# Reading the interface between a minibinder and a TetR protein

The target is the regulatory protein TetR from Halanaerobiales, or possibly one domain of it. Its binding site is mostly helical, with some loops, and mixes nonpolar patches with charged and polar side chains. An 89-residue minibinder meets it mainly through the binder's second and third helices.

Target sequence: MIDFDSKDIKKKRMLKIFIEATRDLIEKDGIEQVTIRGVAKKAGYNSATIYNYFDNCRQLIFFASLDFLGEYSQAMPEYIAKAEDEIERFIKMWECFCKYSFENPKIYYAIFTDNIGDNPEILMEKYFNLFPEKLGTPPADLMPMLSDPDLSHRAAIASQPLINKNYLSQKTAREMDKMITYIYHGMLTLMVNQRIEYSSTQALEIITAQIKSIVENAIYCQQK

Starting binder: MSKKEKVEEVRKLAKQVFKLAKKARKKAEKEGDDFALEMVARAKRRVGRILAAANNIAKSPDDSDEVHEFLKNFIMQAKSLRALLKLYV

The structures and the effects of every substitution are computed, not measured. Each candidate makes one substitution in the template, the best binder so far, and is compared with it.

## Binder positions 70 and 42

Q: Would Phe70 to Tyr strengthen the binder's grip on the target?

A: No, predicted binding stays roughly where it was. On helix 3, Phe70 rests against target Phe4, Asn129 and Leu130. Tyrosine adds a hydroxyl and a hydrogen bond to target Lys12 but leaves Leu130, perhaps an even trade. The template keeps Phe70.

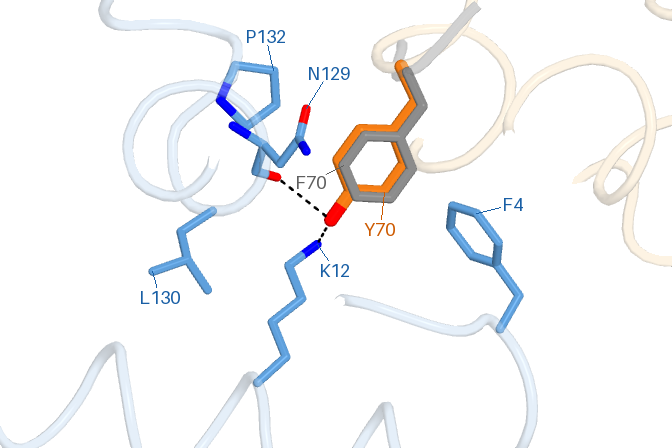
Phe70 to Tyr, with the old side chain gray, the new one orange, and target Phe4, Lys12, Asn129 and Leu130 blue. In every panel, a dashed line is a polar contact in that particular model; the text counts only contacts that most of the models share.

Q: Does Arg42 to Gly tend to improve or spoil binding?

A: It is predicted to do neither. Arg42, on helix 2, forms salt bridges with target Glu121 and Asp148 and a hydrogen bond with His153. Glycine gives these up and only grazes Glu121, so they may be worth less than they appear. Arg42 stays.

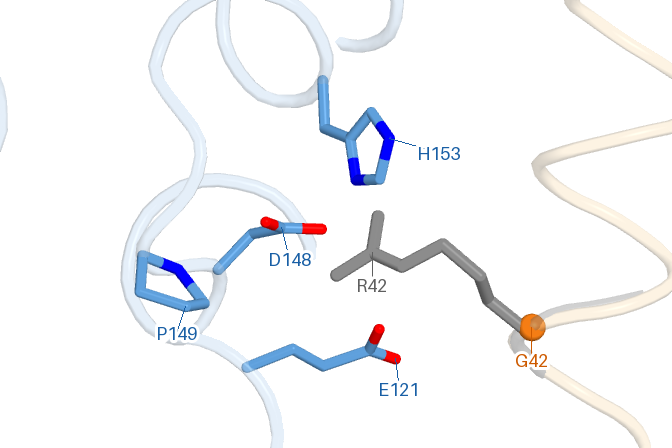
Arg42 to Gly, beside target Glu121, Asp148 and His153.

## The C-terminal part of helix 3

Q: Is there any binding penalty from Tyr88 to Ser?

A: Yes, a predicted penalty. The tyrosine lies against target Gln160, whereas the much shorter serine finds no lasting partner. Reach and surface area probably matter here, and Tyr88 is retained.

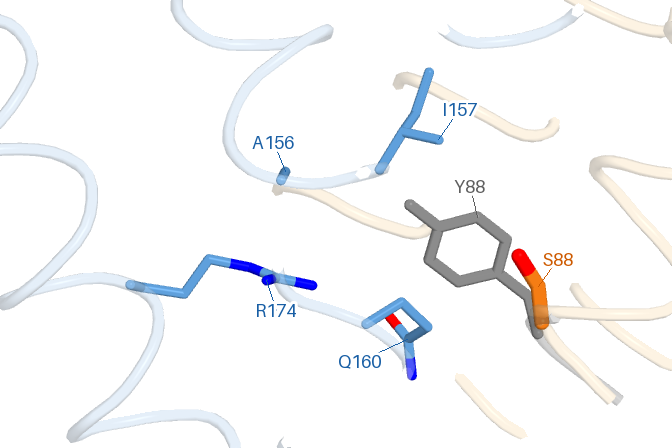
Tyr88 to Ser, near target Ile157, Gln160 and Arg174.

Q: Does the Ser80 to Gly candidate bind less or more avidly than the template?

A: More avidly, by prediction, and it becomes the template. Serine sits against target Met143 and Pro144, while glycine only skims these and Ala140. With less direct contact than before, the contacts do not explain the gain.

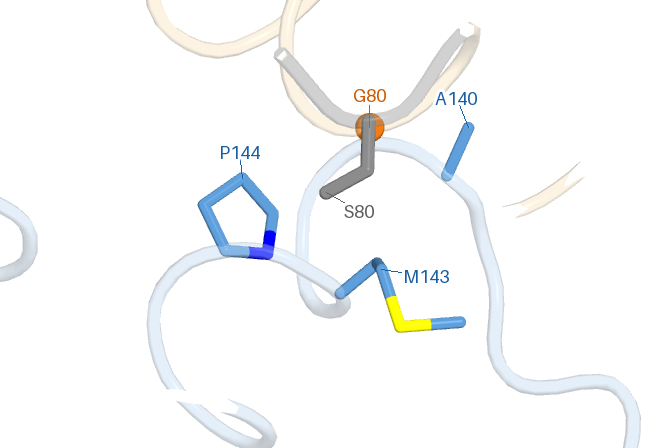
Ser80 to Gly, facing target Ala140, Met143 and Pro144.

Q: True or false: the Leu84 to Phe candidate binds less tightly than the template.

A: True, it is predicted to bind less tightly. Both side chains meet target Pro144 and Ile157. Elsewhere some contacts form, while binder Met76 parts from target Leu135. The cause is uncertain, but a larger, rigid ring may fit this nonpolar patch less comfortably. Leu84 stays.

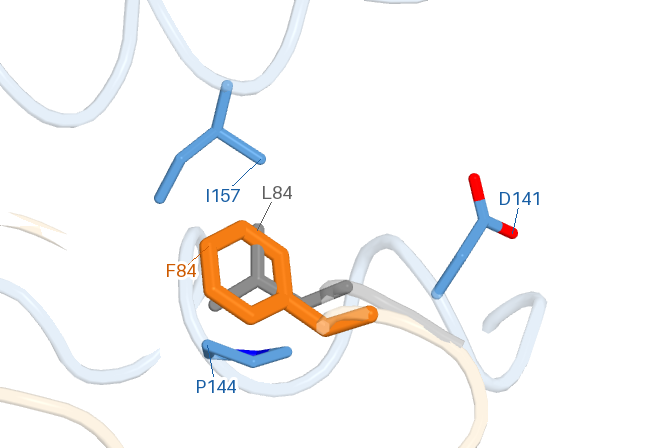
Leu84 to Phe, beside target Asp141, Pro144 and Ile157.

## The face of helix 2

Q: So if we introduce Met39 to Ile, does binding go down?

A: No, predicted binding goes up, and Ile39 joins Gly80 in the template. Methionine presses on target His153 and Ile157; isoleucine touches these and Ala156 only lightly. New contacts appear elsewhere, including a hydrogen bond from binder Glu31 to target Gln170. The shorter, branched side chain may let the surrounding interface settle differently.

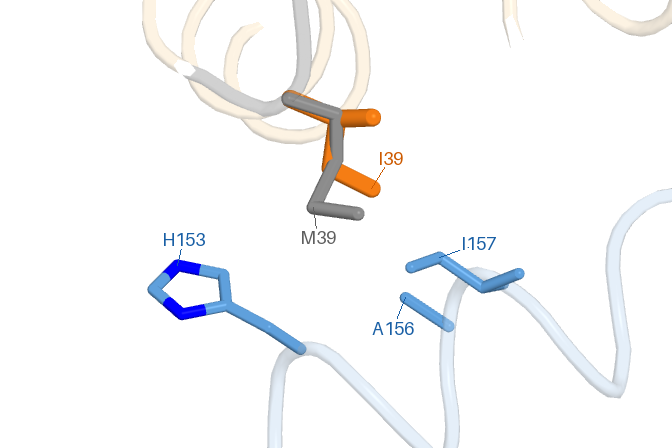
Met39 to Ile, facing target His153, Ala156 and Ile157.

Q: Would Arg42 to Lys strengthen the grip?

A: No, modelled binding stays about where it was. Lysine preserves the positive charge, the salt bridge to target Asp148 and the hydrogen bond to His153, though not the bridge to Glu121. As with glycine, the result suggests an undemanding position. Arg42 remains.

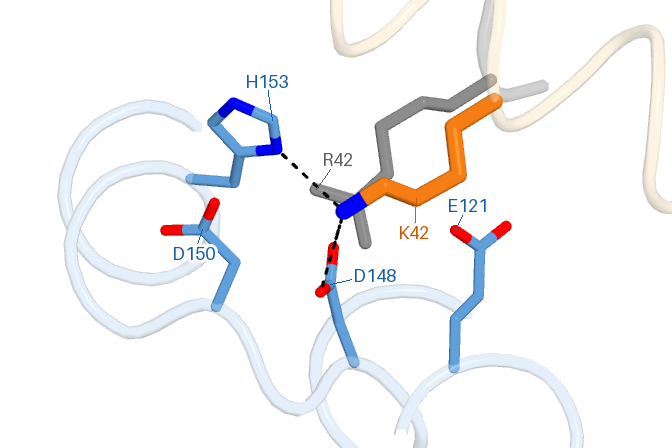
Arg42 to Lys, among target Glu121, Asp148, Asp150 and His153.

Q: Does Phe35 to Met tend to improve binding or spoil it?

A: It is predicted to improve it, and Met35 is carried forward. Both residues contact target Ser152, His153, Ala156 and Arg174, so flexible methionine may simply follow that surface better than a flat ring. The hydrogen bond from binder Glu31 to target Gln170 disappears despite the gain.

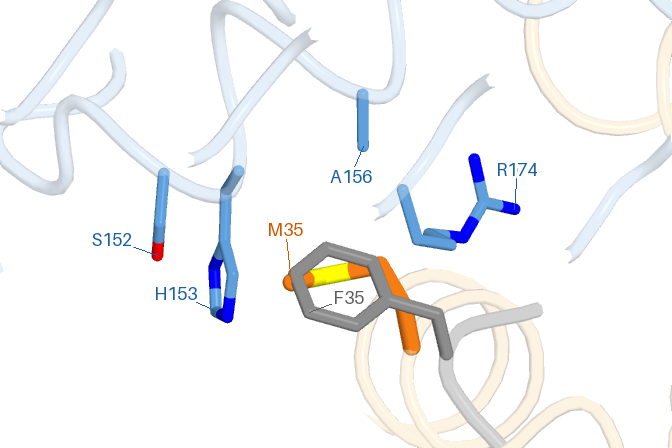
Phe35 to Met, beside target Ser152, His153, Ala156 and Arg174.

Q: Any binding penalty from Arg46 to Lys?

A: None is predicted, and no bonus either. Each long, positive side chain lies against the target's acidic Glu125, which probably makes them interchangeable. The template keeps Arg46.

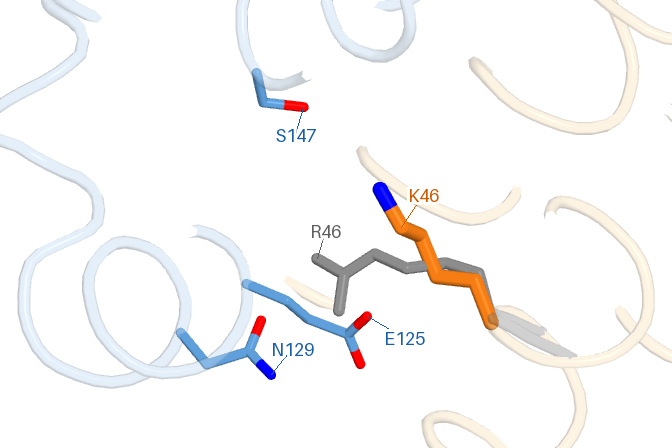
Arg46 to Lys, near target Glu125, Asn129 and Ser147.

## Along both helices and into the loop

Q: Does the Phe70 to Trp candidate bind less or more avidly than the template?

A: About equally avidly, as modelled. In this template Phe70 rests on target Leu130, while the larger tryptophan meets Phe4 instead. One nonpolar contact seems to replace another, and Phe70 stays.

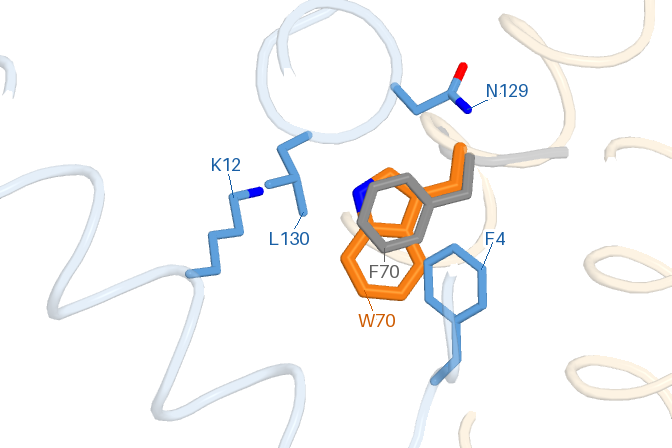
Phe70 to Trp, among target Phe4, Lys12, Asn129 and Leu130.

Q: True or false: Arg49 to Glu makes the binder hold less tightly.

A: False; predicted binding is roughly equal. Arg49, on helix 2, forms salt bridges with target Glu121 and Glu125. Glutamate loses them, touches target Met1 and puts a negative charge near Glu125. Binder Arg42 picks up a bridge to Glu125, which may offset the expected cost. Arg49 is kept.

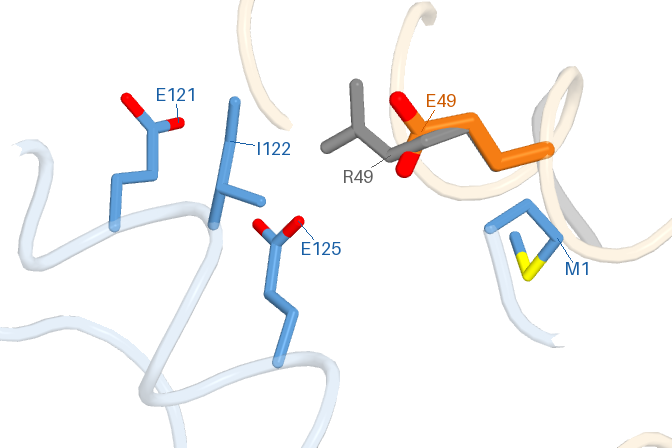
Arg49 to Glu, near target Met1, Glu121 and Glu125.

Q: If we introduce Leu81 to Val, does binding drop?

A: No, computed binding holds steady. Leu81, on helix 3, leans on target Pro144, which the shorter valine scarcely reaches. New contacts, such as a hydrogen bond from binder Arg46 to that proline's backbone, may compensate. Leu81 remains.

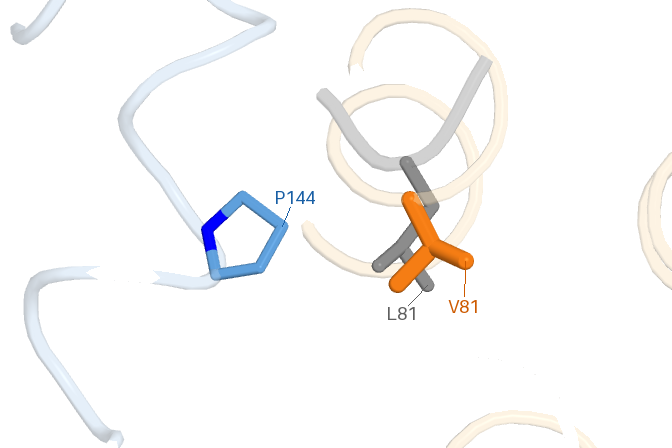
Leu81 to Val, beside target Pro144.

Q: Would Gly32 to Asn tighten the binder's hold?

A: No, predicted binding is much as before. This loop position only brushes target Gln170 with either residue, and the added amide gains no hydrogen bond to the target. Gly32 stays.

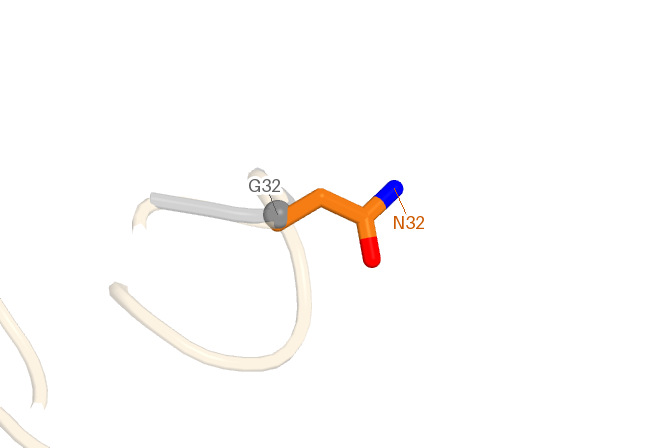
Gly32 to Asn, with no target residue close enough to be drawn.

## Helix 3 near target Ala140 and Asp141

Q: Does changing Gly80 back to Ser tend to improve or spoil binding?

A: In the prediction, it seems to do neither. Glycine's light touch on target Ala140, Asp141 and Pro144 gives way to serine's closer contact with Met143 and Pro144. Glycine's earlier advantage does not show with binder Met35 and Ile39 present, so it may depend on context. The template keeps Gly80.

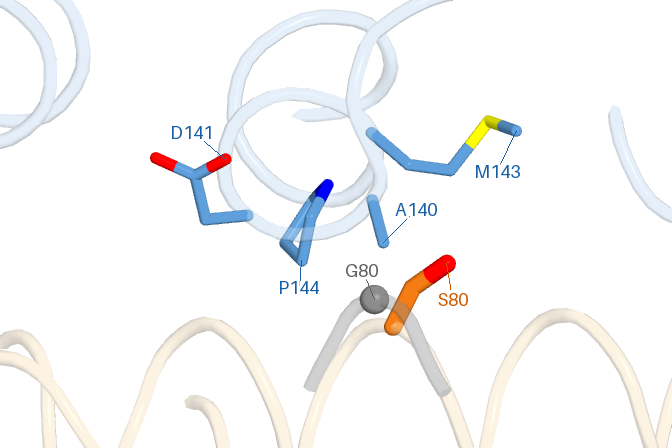
Gly80 to Ser, facing target Ala140, Asp141, Met143 and Pro144.

Q: Does Lys79 to Met carry a binding penalty?

A: No penalty is predicted, nor any bonus. Both side chains make only glancing contact with target Ala140, so a nonpolar replacement probably has little to bury itself against. Lys79 is retained.

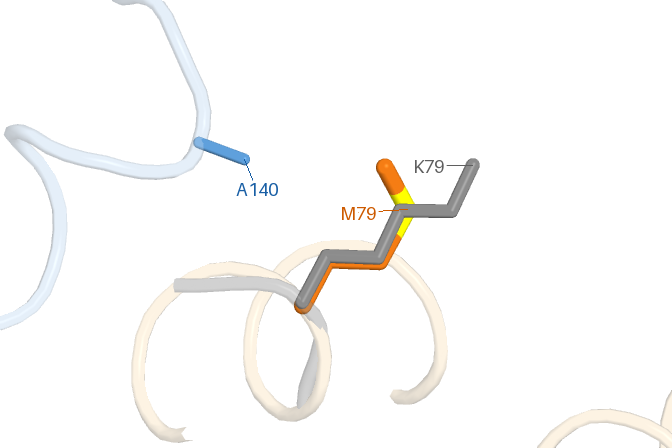
Lys79 to Met, near target Ala140.

Q: Does the Leu87 to Tyr candidate bind less or more avidly than the template?

A: About as avidly, by prediction. Leucine contacts target Gln160, and its backbone forms a hydrogen bond with Asn164. Tyrosine keeps these, adds a hydrogen bond to target Asp141 and spreads over Asp141, Pro161 and Asn164. Meanwhile binder Arg42 exchanges some partners, but the contacts do not clearly explain why the larger footprint brings no gain. Leu87 stays.

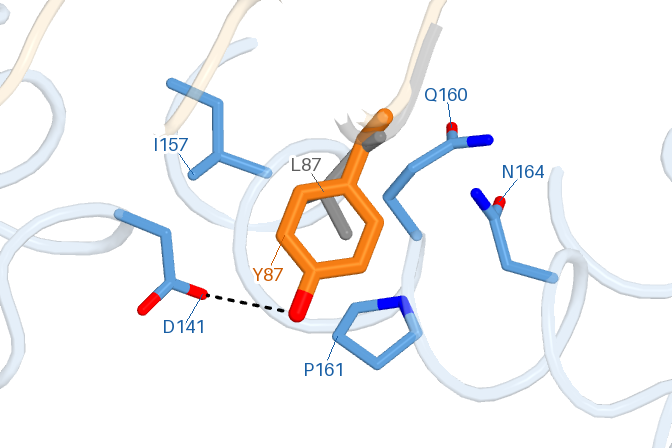
Leu87 to Tyr, among target Asp141, Gln160, Pro161 and Asn164.

## The whole interface

The best candidate combines Phe35 to Met, Met39 to Ile and Ser80 to Gly. It is predicted to bind far better than the starting binder, and its interface is modelled with confidence.

Final binder: MSKKEKVEEVRKLAKQVFKLAKKARKKAEKEGDDMALEIVARAKRRVGRILAAANNIAKSPDDSDEVHEFLKNFIMQAKGLRALLKLYV

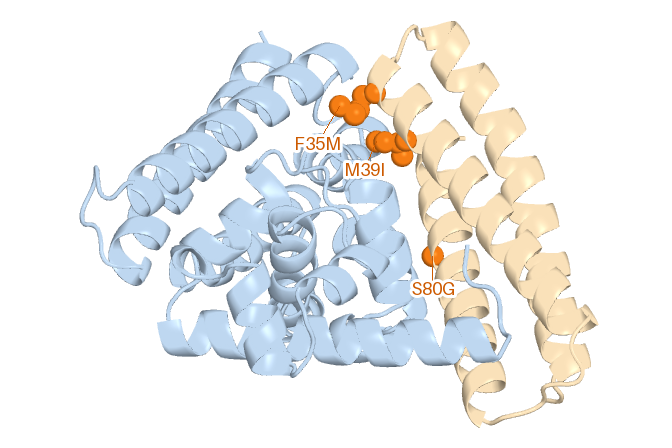
The final complex, with the target pale blue, the binder pale orange and the substituted positions 35, 39 and 80 as orange spheres.

On binder helix 2, the predictions favor medium-sized nonpolar side chains against the target helix bearing His153, Ala156 and Ile157: methionine over phenylalanine at 35, and isoleucine over methionine at 39. On helix 3, they favor leucine at 84 against target Pro144 and Ile157, and tyrosine at 88 to reach Gln160. Glycine at binder position 80 matches or beats serine, depending on the template.

Binder positions 42, 46 and 49 face acidic target residues yet tolerate the single substitutions tried, and position 70 accepts phenylalanine, tyrosine or tryptophan. The substitutions at 32, 79, 81 and 87 likewise leave predicted binding about level. What the predictions argue against is enlarging Leu84 to phenylalanine or shrinking Tyr88 to serine.